# Shaping a nanobody to the strands of a curlin-associated protein

A lone aspartate carried the only charge on the strands of this binding site, where valines, leucines, serines and glycines made up much of the surface. The target was a curlin-associated protein from Ancylobacter, and the binder was a 122-residue nanobody.

Target sequence: MSLRSSLCAVALILATASTAYAENNRGSVSQSGSRNSGSIGQVGRGNSADMAQLGRGHSALSLQVGADNVVNIAQRNKKNTAGVVQSGWGNWAKVQQFGLKNNVSVSQTGRANRTRIVQMGEANVAVIDQSGWVNLAQVFQLGTGSQVVNNQTGHHNVLVAVQR

Starting nanobody: QVQLVESGGGVVQAGGSLRLSCAASGSISNLHVMAWYRQAPGNVRRLVAAINLRDGSPNYEDSVRGRFTISRDNAENTVSLQMNSLKPEDTAIYYCNVYFFDRRRRILLESWGQGTQVTVSS

Predicted structure:
């Protein structure tokens, strides 16, 4: 009588409900220098936020709403400003501002959107808005006064911008 | 350039209900997330509930899930927090918050309301 083996598959489904209800968000802010401001807001589950501010006059703001969103903001030198809002599932953002007075704004809505921004020069602006899933943006701004404004809607859209 | 006005706070007995409202005005074309925070005496301000203004999806802190409901009225740019089955530990000043894109400065900013007191007596 081998009919009992089919019921074991149902028990595996119940085991996957093993109370992963803990929010398990992780946030870290490291500040070295003067007049640095960092703010992390997280609601949902499994969100990870890391901010490192080294130097002076930096401002960083992040908000993660949903699940498994990842943000990493690193600011060095002076007066860099970064804002990242992630809403949805598995969105990933990395912002590296190593110059002076650079501005980044990233908004990710949906699933598995990825943004990487590197600003090495002065007074560069990057505004990335991703809505949908599996959209990719990579921005490298190495000069002075460069601007990127990009809106990706849908899925599997790719931006690579290099500005000197 | 976004102003927030909260209303609906007050005193209620444990087990009761209150509805908070937050109306946004000013430069409201690029609102991303509206949220409620609360601050109990001697504690830090903590995020309680948030709603994504692009798709309407809500998220809640575990301690209020199932008791509080955040919702949006797009026609009035108003976000409400329905608070049911209130407990004494819900006593706090409740603050409305919005994250928005400032088109002139090309940055993400936040704005805060002035807060509304909720007191739950046992």
């Amino acid at each position: 009588m081998s009919l009992r083996s089919s019921l074991c598959a149902v028990a595996l489904i119940l085991a996957t409900a093993s109370t992963a209800y803990a929010e398990n968000n992780r946030g870290s802010v490291s500040q070295s220098g003067s007049r640095n401001s960092g703010s992390i807001g997280q609601v949902g589950r499994g969100n990870s936020a890391d901010m490192a501010q080294l130097g002076r006059g930096h401002s960083a703001l992040s908000l993660q709403v949903g699940a498994d969103n990842v943000v990493n903001i690193a600011q060095r030198n002076k007066k860099n400003t970064a804002g990242v809002v992630q809403s949805g599932w598995g969105n990933w953002a990395k912002v590296q501002q190593f110059g002076l007075k650079n501005n980044v704004s990233v908004s990710q809505t949906g699933r598995a959107n990825r943004t990487r921004i590197v600003q090495m020069g002065e007074a560069n602006v990057a505004v990335i808005d991703q809505s949908g899933w599996v959209n990719l943006a990579q921005v490298f701004q190495l000069g002075t006064g460069s601007q990127v404004v990009n809106n990706q809607t849908g899925h599997h859209n790719v931006l690579v911008a290099v500005q000197r | 350039q976004v102003q927030l006005v909260e209303s609906g706070g007050g005193v209620v007995q444990a087990g009761g209900s209150l509805r908070l409202s937050c109306a946004a005005s000013g430069s409201i074309s690029n609102l991303h997330v509206m949220a409620w925070y609360r601050q109990a005496p001697g504690n830090v301000r903590r995020l309680v509930a948030a709603i994504n203004l692009r798709d309407g999806s809500p998220n809640y802190e575990d301690s209020v899930r199932g008791r509080f409901t955040i919702s949006r009225d797009n026609a009035e740019n108003t976000v409400s927090l329905q608070m049911n089955s209130l407990k004494p530990e819900d006593t706090a000043i409740y603050y409305c918050n919005v994250y928005f894109f400032d088109r002139r400065r090309r940055i993400l900013l936040e704005s805060w309301g002035q807060g509304t007191q909720v007191t739950v007596s046992s």

All structures and binding outcomes described here were computed, not measured. Residues are numbered sequentially along each chain, without an antibody numbering scheme.

In the starting model, the binder's CDR3 loop lay across the target's Leu61, Leu63, Val85, Val125 and Val127. From CDR2, Arg54 formed a salt bridge with that aspartate, Asp129.

## Step 1. Phe101Thr and Ile107Tyr

Phe101Thr with Ile107Tyr left the nanobody a weaker predicted binder. Phe101 had rested on the target's Ser105 and Val127, and Ile107 on its Asn103. The variant could not be placed reliably, so the loss of the phenyl ring was only one possible cause. Neither change was kept.

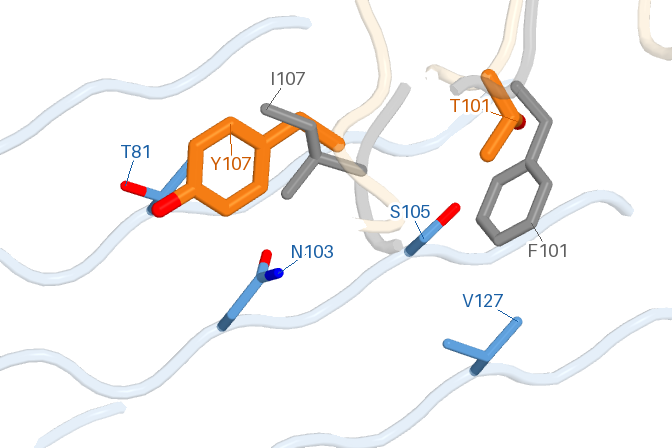
Phe101Thr and Ile107Tyr, with old side chains in gray, new ones in orange, and the target's Thr81, Asn103, Ser105 and Val127 in blue. These views use one predicted model apiece and draw its polar contacts as dashes; the text follows the consensus of the predictions, so the two can differ.

## Step 2. Asn52Ser

For Asn52Ser, predicted affinity went sharply up. In CDR2, Asn52 had hydrogen-bonded to the target's Ser87. Serine only grazed Ser87 and Thr109, but the binder's Asp55 now settled against Thr109. The shorter side chain may have let the loop sit more comfortably, a benefit worth more than the lost bond. This became the best design so far.

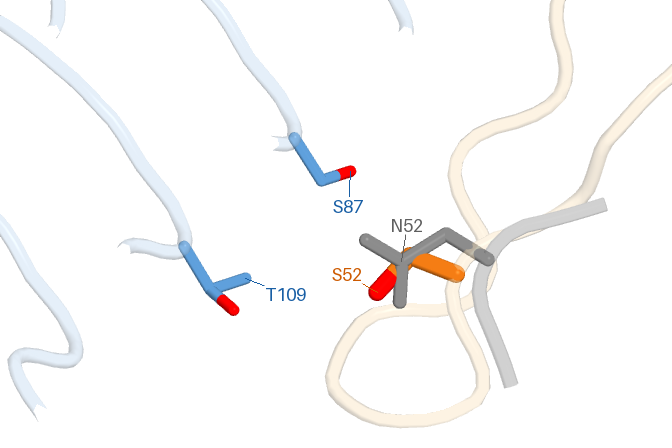
Asn52Ser beside the target's Ser87 and Thr109.

## Step 3. Ser52Gly and Leu108Tyr

Computed binding after Ser52Gly and Leu108Tyr was much weaker. Leu108 in CDR3 had lain against the target's Gly83 and Ser105, while Ser52 had made only glancing contact. No dependable pose emerged. Tyrosine may have fitted poorly, or glycine may have loosened CDR2, and both were discarded.

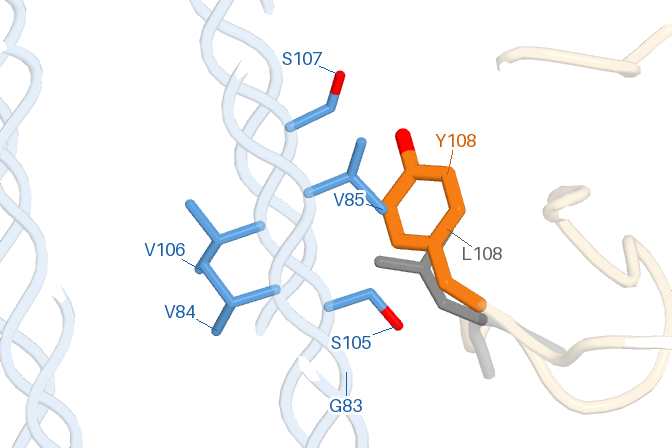
Leu108Tyr with the target's Gly83, Val85, Ser105 and Ser107.

## Step 4. Arg105Thr and Ile107Arg

The model suggested that Arg105Thr with Ile107Arg left affinity higher than before. The binder's Arg105 had scarcely reached the target's Asn103, whereas Thr105 and its neighbor Arg106 both made backbone hydrogen bonds to it. Binder position 107 moved from Asn103 to the target's Thr81, and Leu108 gained contact with target Val85. Threonine favors an extended backbone and may have helped align CDR3 with the strand, although neither change was tested alone. Both were carried forward.

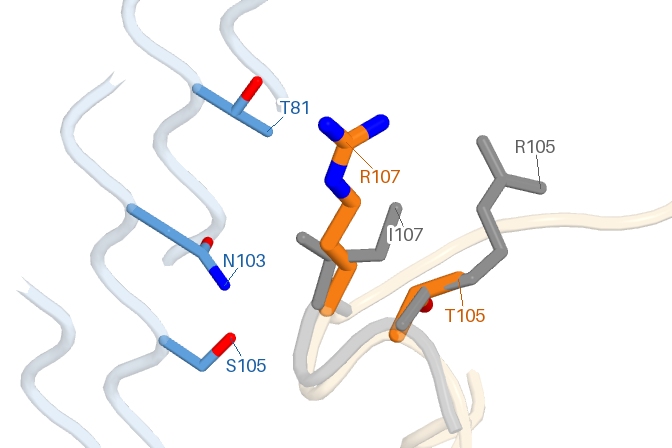
Arg105Thr and Ile107Arg near the target's Thr81, Asn103 and Ser105.

## Step 5. Arg106Leu and Glu110Gln

Put simply, Arg106Leu and Glu110Gln were predicted to make the binder stick more tightly. Leu106 gave up arginine's hydrogen bond to the target's Gln147 but retained the backbone bonds to Asn103 and Ser105 and the contact with Val125. Gln110 touched target Leu61, as glutamate had. Removing charges beside nonpolar side chains plausibly lowered the cost of shedding water. Both CDR3 changes were kept.

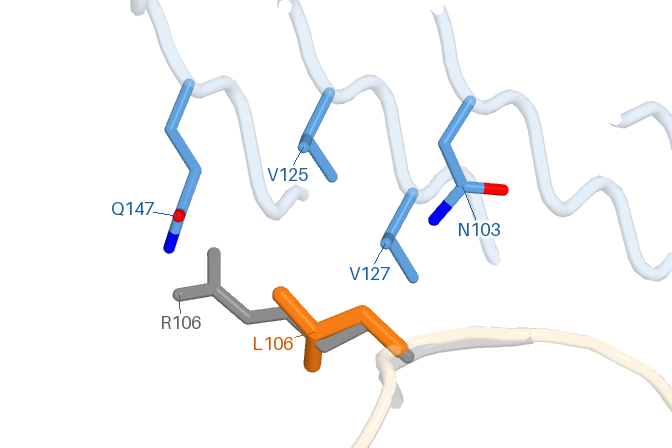
Arg106Leu among the target's Asn103, Val125, Val127 and Gln147.

## Step 6. Leu106Lys and Leu108Phe

In the model, the variant with Leu106Lys and Leu108Phe seemed to bind about as strongly as the best design so far. Lys106 added contacts with the target's Val127 and Gln147. Phe108 reached target Ser107 but lost Val84, Val106 and the backbone bond to Ser105, and the binder's Asn59 left target Val65. Gains and losses may have cancelled, and neither change was adopted.

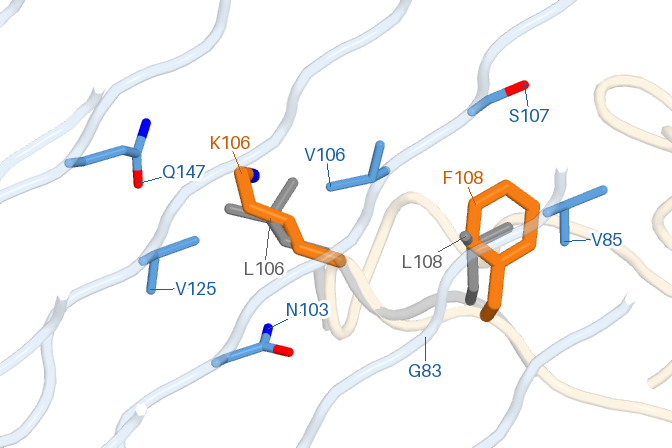
Leu106Lys and Leu108Phe with the target's Gly83, Val85, Asn103, Val125 and Gln147.

## Step 7. Val33Ile and Arg107Tyr

Val33Ile and Arg107Tyr left a binder that was predicted to be weaker. In CDR1, Ile33 extended valine's contact with the target's Leu63 to Val65 and Val85. Tyr107 kept target Thr81 and added Asn103, while Leu108 lost target Val106. The added contacts did not explain the decline, though extra bulk may have shifted CDR3. The pair was dropped.

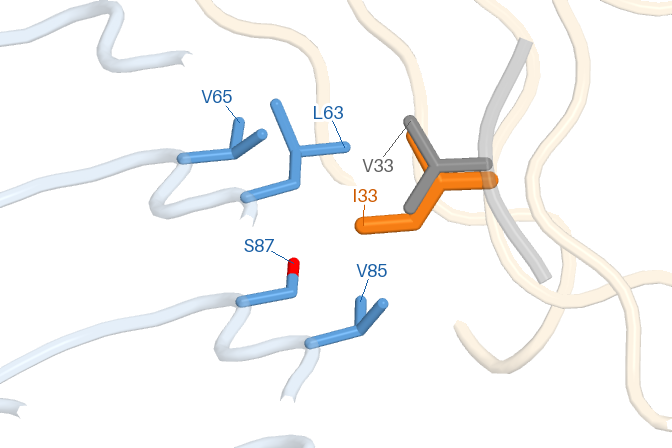
Val33Ile facing the target's Leu63, Val65, Val85 and Ser87.

## Step 8. Ser52Lys and Arg54Tyr

For Ser52Lys with Arg54Tyr, computed affinity went steeply down. Arg54 had paired with the target's Asp129, hydrogen-bonded to Ser107 and leaned on Thr109; tyrosine found no lasting contact. Lys52 met target Ser87 and Gln110 gained a hydrogen bond to target Ser39, but the binder's Asp55 left Thr109. The missing salt bridge was a likely cause, as was crowding by lysine. Neither change was retained.

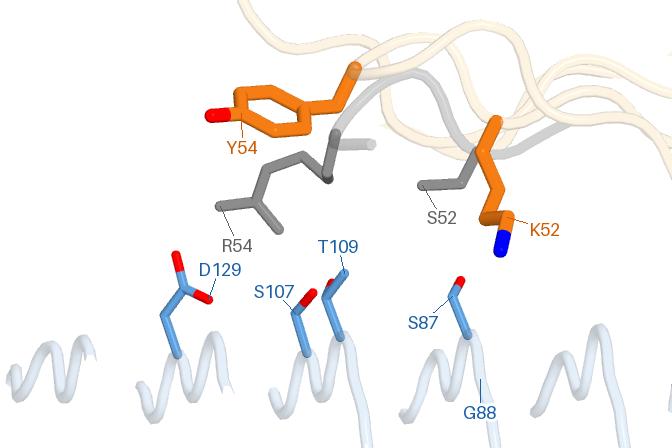
Ser52Lys and Arg54Tyr near the target's Ser87, Ser107, Thr109 and Asp129.

## Step 9. Arg54Tyr and Leu106Tyr

Predicted binding after Arg54Tyr and Leu106Tyr was far weaker. Tyr54 touched the target's Thr109 and Ser131 but replaced neither of arginine's polar bonds. Tyr106 gained target Val127 and a hydrogen bond to Gln147, while the binder's Leu47, Asp55 and Leu108 lost packing against target Gly41, Thr109 and Ser105, respectively. Suspicion again fell on the loss of Arg54, although it was not isolated. Both changes were set aside.

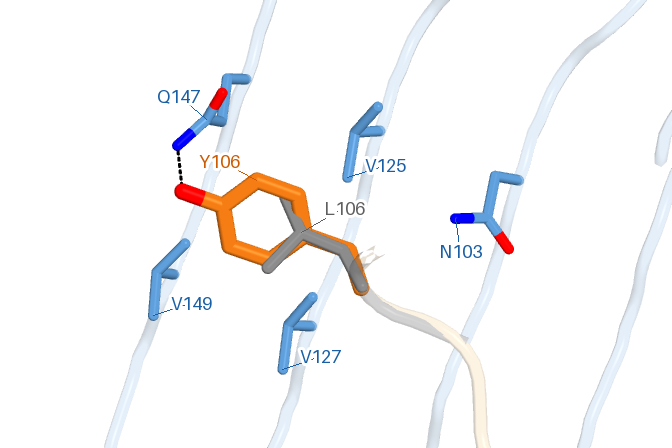
Leu106Tyr beside the target's Asn103, Val125, Val127 and Gln147.

## Step 10. Asn59Asp and Tyr99Leu

The model suggested that Asn59Asp with Tyr99Leu raised affinity. In CDR2, Asp59 stayed on the target's Val43 and exchanged Val65 for Gly44. In CDR3, Leu99 met the same target residues as tyrosine, namely Leu61, Leu63 and Val85, while Leu108 lost target Val106. Leucine may have suited this aliphatic patch better, or aspartate may have felt the target's nearby Arg45, though no salt bridge appeared. Both changes entered the best design so far.

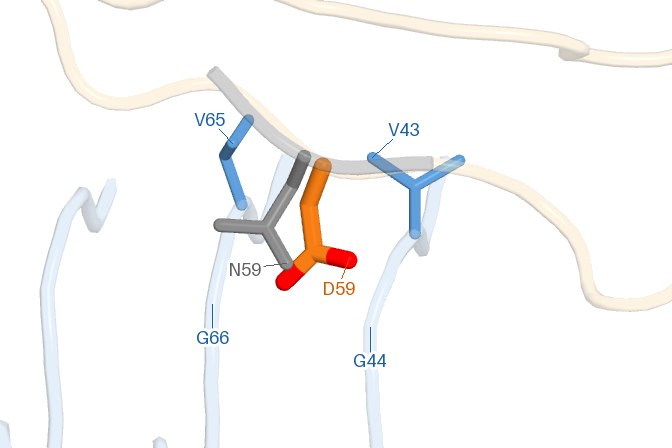
Asn59Asp with the target's Val43, Gly44, Val65 and Gly66.

## Step 11. Arg54Gly and Leu99Met

Arg54Gly and Leu99Met, put simply, made the modelled binder stick less tightly. Met99 preserved leucine's contacts and the binder's His32 gained target Val85, but Gly54 held nothing steadily. Losing arginine's grip on the target's Ser107, Thr109 and Asp129 was the likelier explanation. Neither change was kept.

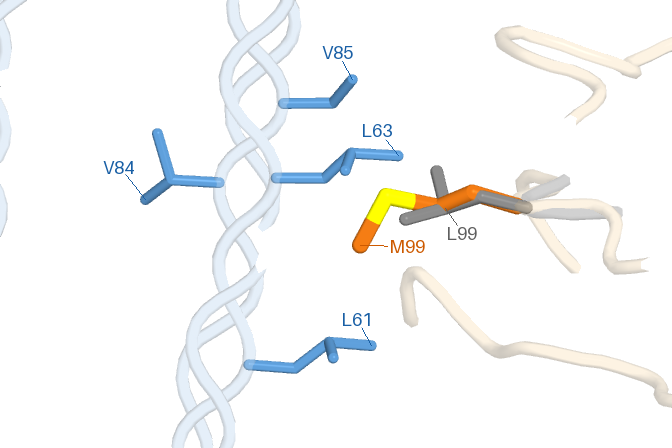
Leu99Met against the target's Leu61, Leu63, Val84 and Val85.

## Step 12. Leu99Pro and Leu106Met

The variant with Leu99Pro and Leu106Met appeared, by prediction, to bind less strongly than the best design so far. Pro99 lost the target's Leu61, and Met106 lost the backbone bond to its Ser105. The binder's His32 and Arg54 both stopped hydrogen-bonding to target Ser107, although His32 found Asp129. Proline restricts the backbone and may have caused this wider rearrangement. The pair was discarded.

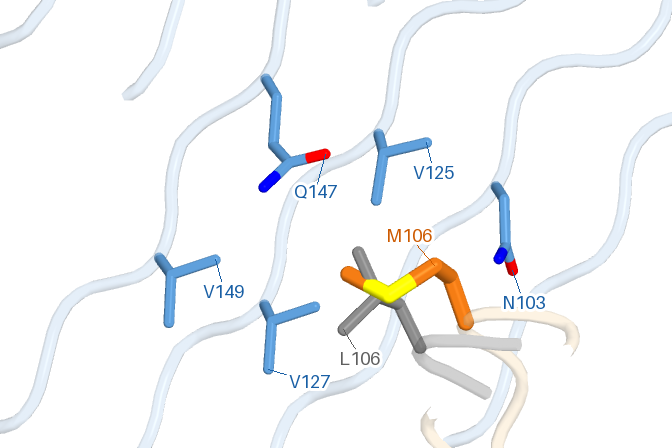
Leu106Met near the target's Asn103, Val125, Val127 and Gln147.

## Step 13. Arg107Lys

Arg107Lys left the nanobody about as good a predicted binder as before. Lysine maintained the contact with the target's Thr81 and added Asn103. The two long, positive side chains seemed interchangeable here, and arginine stayed.

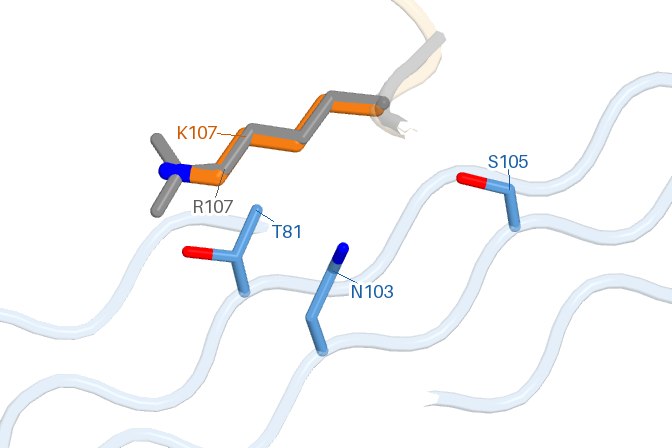
Arg107Lys beside the target's Thr81, Asn103 and Ser105.

## Step 14. Val33Leu and Arg107Asn

With Val33Leu and Arg107Asn, predicted affinity fell sharply. Leu33 reached the target's Val65 as well as Leu63, and Asn107 traded target Thr81 for a hydrogen bond to Asn103. The binder's Leu99 lost target Leu61. As in step 7, a larger residue at binder position 33 may have displaced CDR3, but position 107 changed on both occasions. Neither change was carried forward.

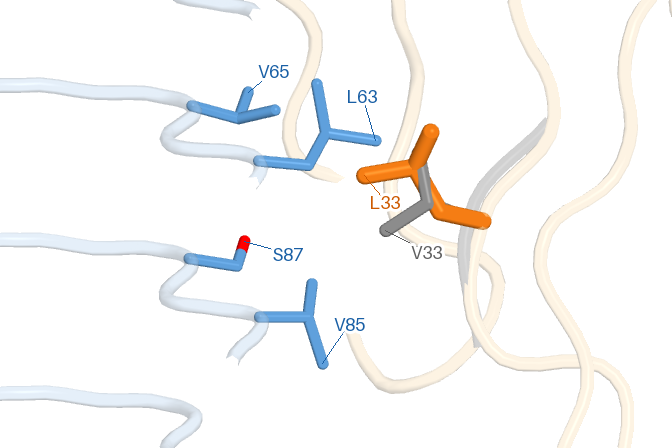
Val33Leu facing the target's Leu63, Val65, Val85 and Ser87.

## Step 15. Leu108Phe

Computed binding after Leu108Phe was about the same. The ring kept the target's Gly83, Val85 and Ser105 and added Val106 and Ser107, at the expense of Val84 and the backbone bond to Ser105. Broader packing apparently balanced those losses, and leucine remained.

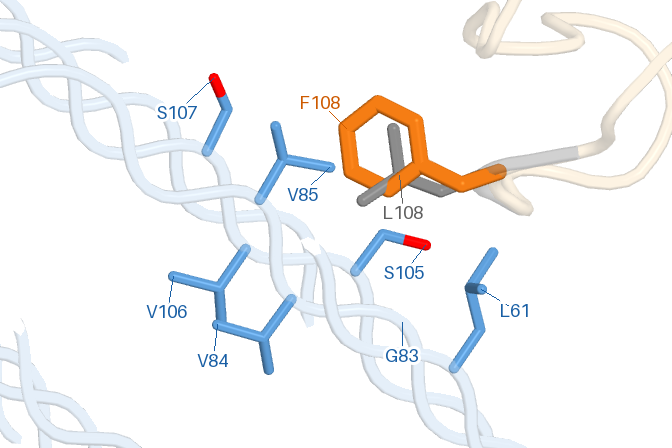
Leu108Phe over the target's Gly83, Val84, Val85, Ser105, Val106 and Ser107.

## Step 16. Ala50Val and Leu106Phe

The model suggested that Ala50Val with Leu106Phe left affinity far lower than before. Ala50 in CDR2 had sat against the target's Val65, and Leu106 against its Val125. Either larger side chain might have disturbed the fit, but without a trustworthy pose the cause stayed unresolved. Both were dropped.

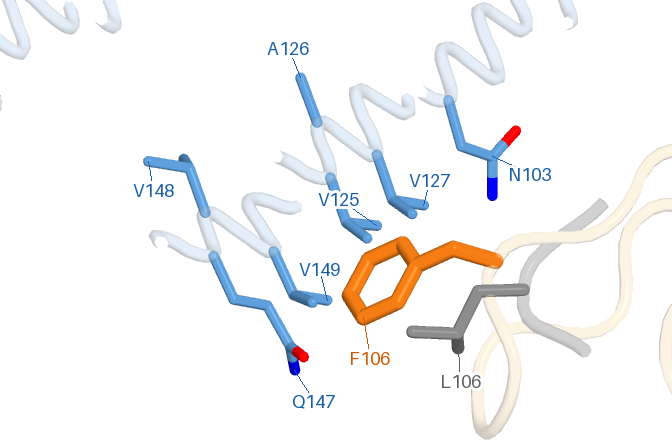
Leu106Phe, laid onto the earlier design's pose, with the target's Asn103, Val125, Val127 and Gln147.

## The resulting design and the target's preferences

The best design overall came from step 10 and was predicted to bind far better than the start. It carried Asn52Ser, Asn59Asp, Tyr99Leu, Arg105Thr, Arg106Leu, Ile107Arg and Glu110Gln.

Final nanobody: QVQLVESGGGVVQAGGSLRLSCAASGSISNLHVMAWYRQAPGNVRRLVAAISLRDGSPDYEDSVRGRFTISRDNAENTVSLQMNSLKPEDTAIYYCNVLFFDRRTLRLLQSWGQGTQVTVSS

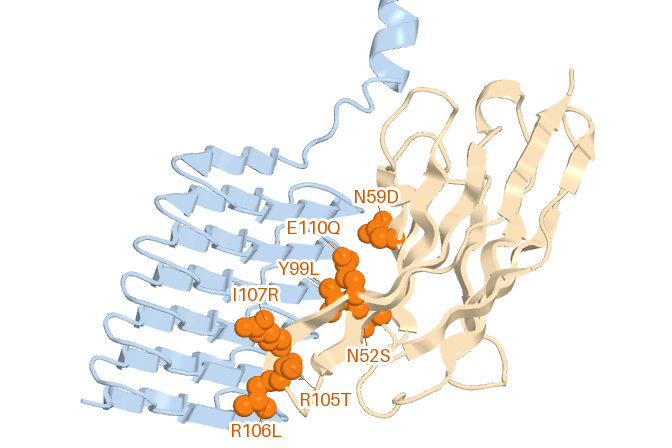
The whole final complex, with the target pale blue, the binder pale orange, and side chains that differ from the start as orange spheres.

In CDR2, the predictions favored a small serine at position 52, the only gain traced to a single change, and arginine at 54 to engage the target's Asp129, Ser107 and Thr109. In CDR3, they favored leucine at 99 on the target's Leu61, Leu63 and Val85, and leucine at 106 on its Val125, with backbone hydrogen bonds to target Asn103 and Ser105. Binder position 107 accepted arginine or lysine, and 108 accepted leucine or phenylalanine.

On the evidence of paired changes only, the predictions argued against replacing the binder's Arg54 or Phe101, enlarging Val33 or Ala50, or placing proline at 99. Extra contacts were no guarantee of improvement. The models favored compact nonpolar side chains against these strands, with the backbone bonds and the salt bridge preserved.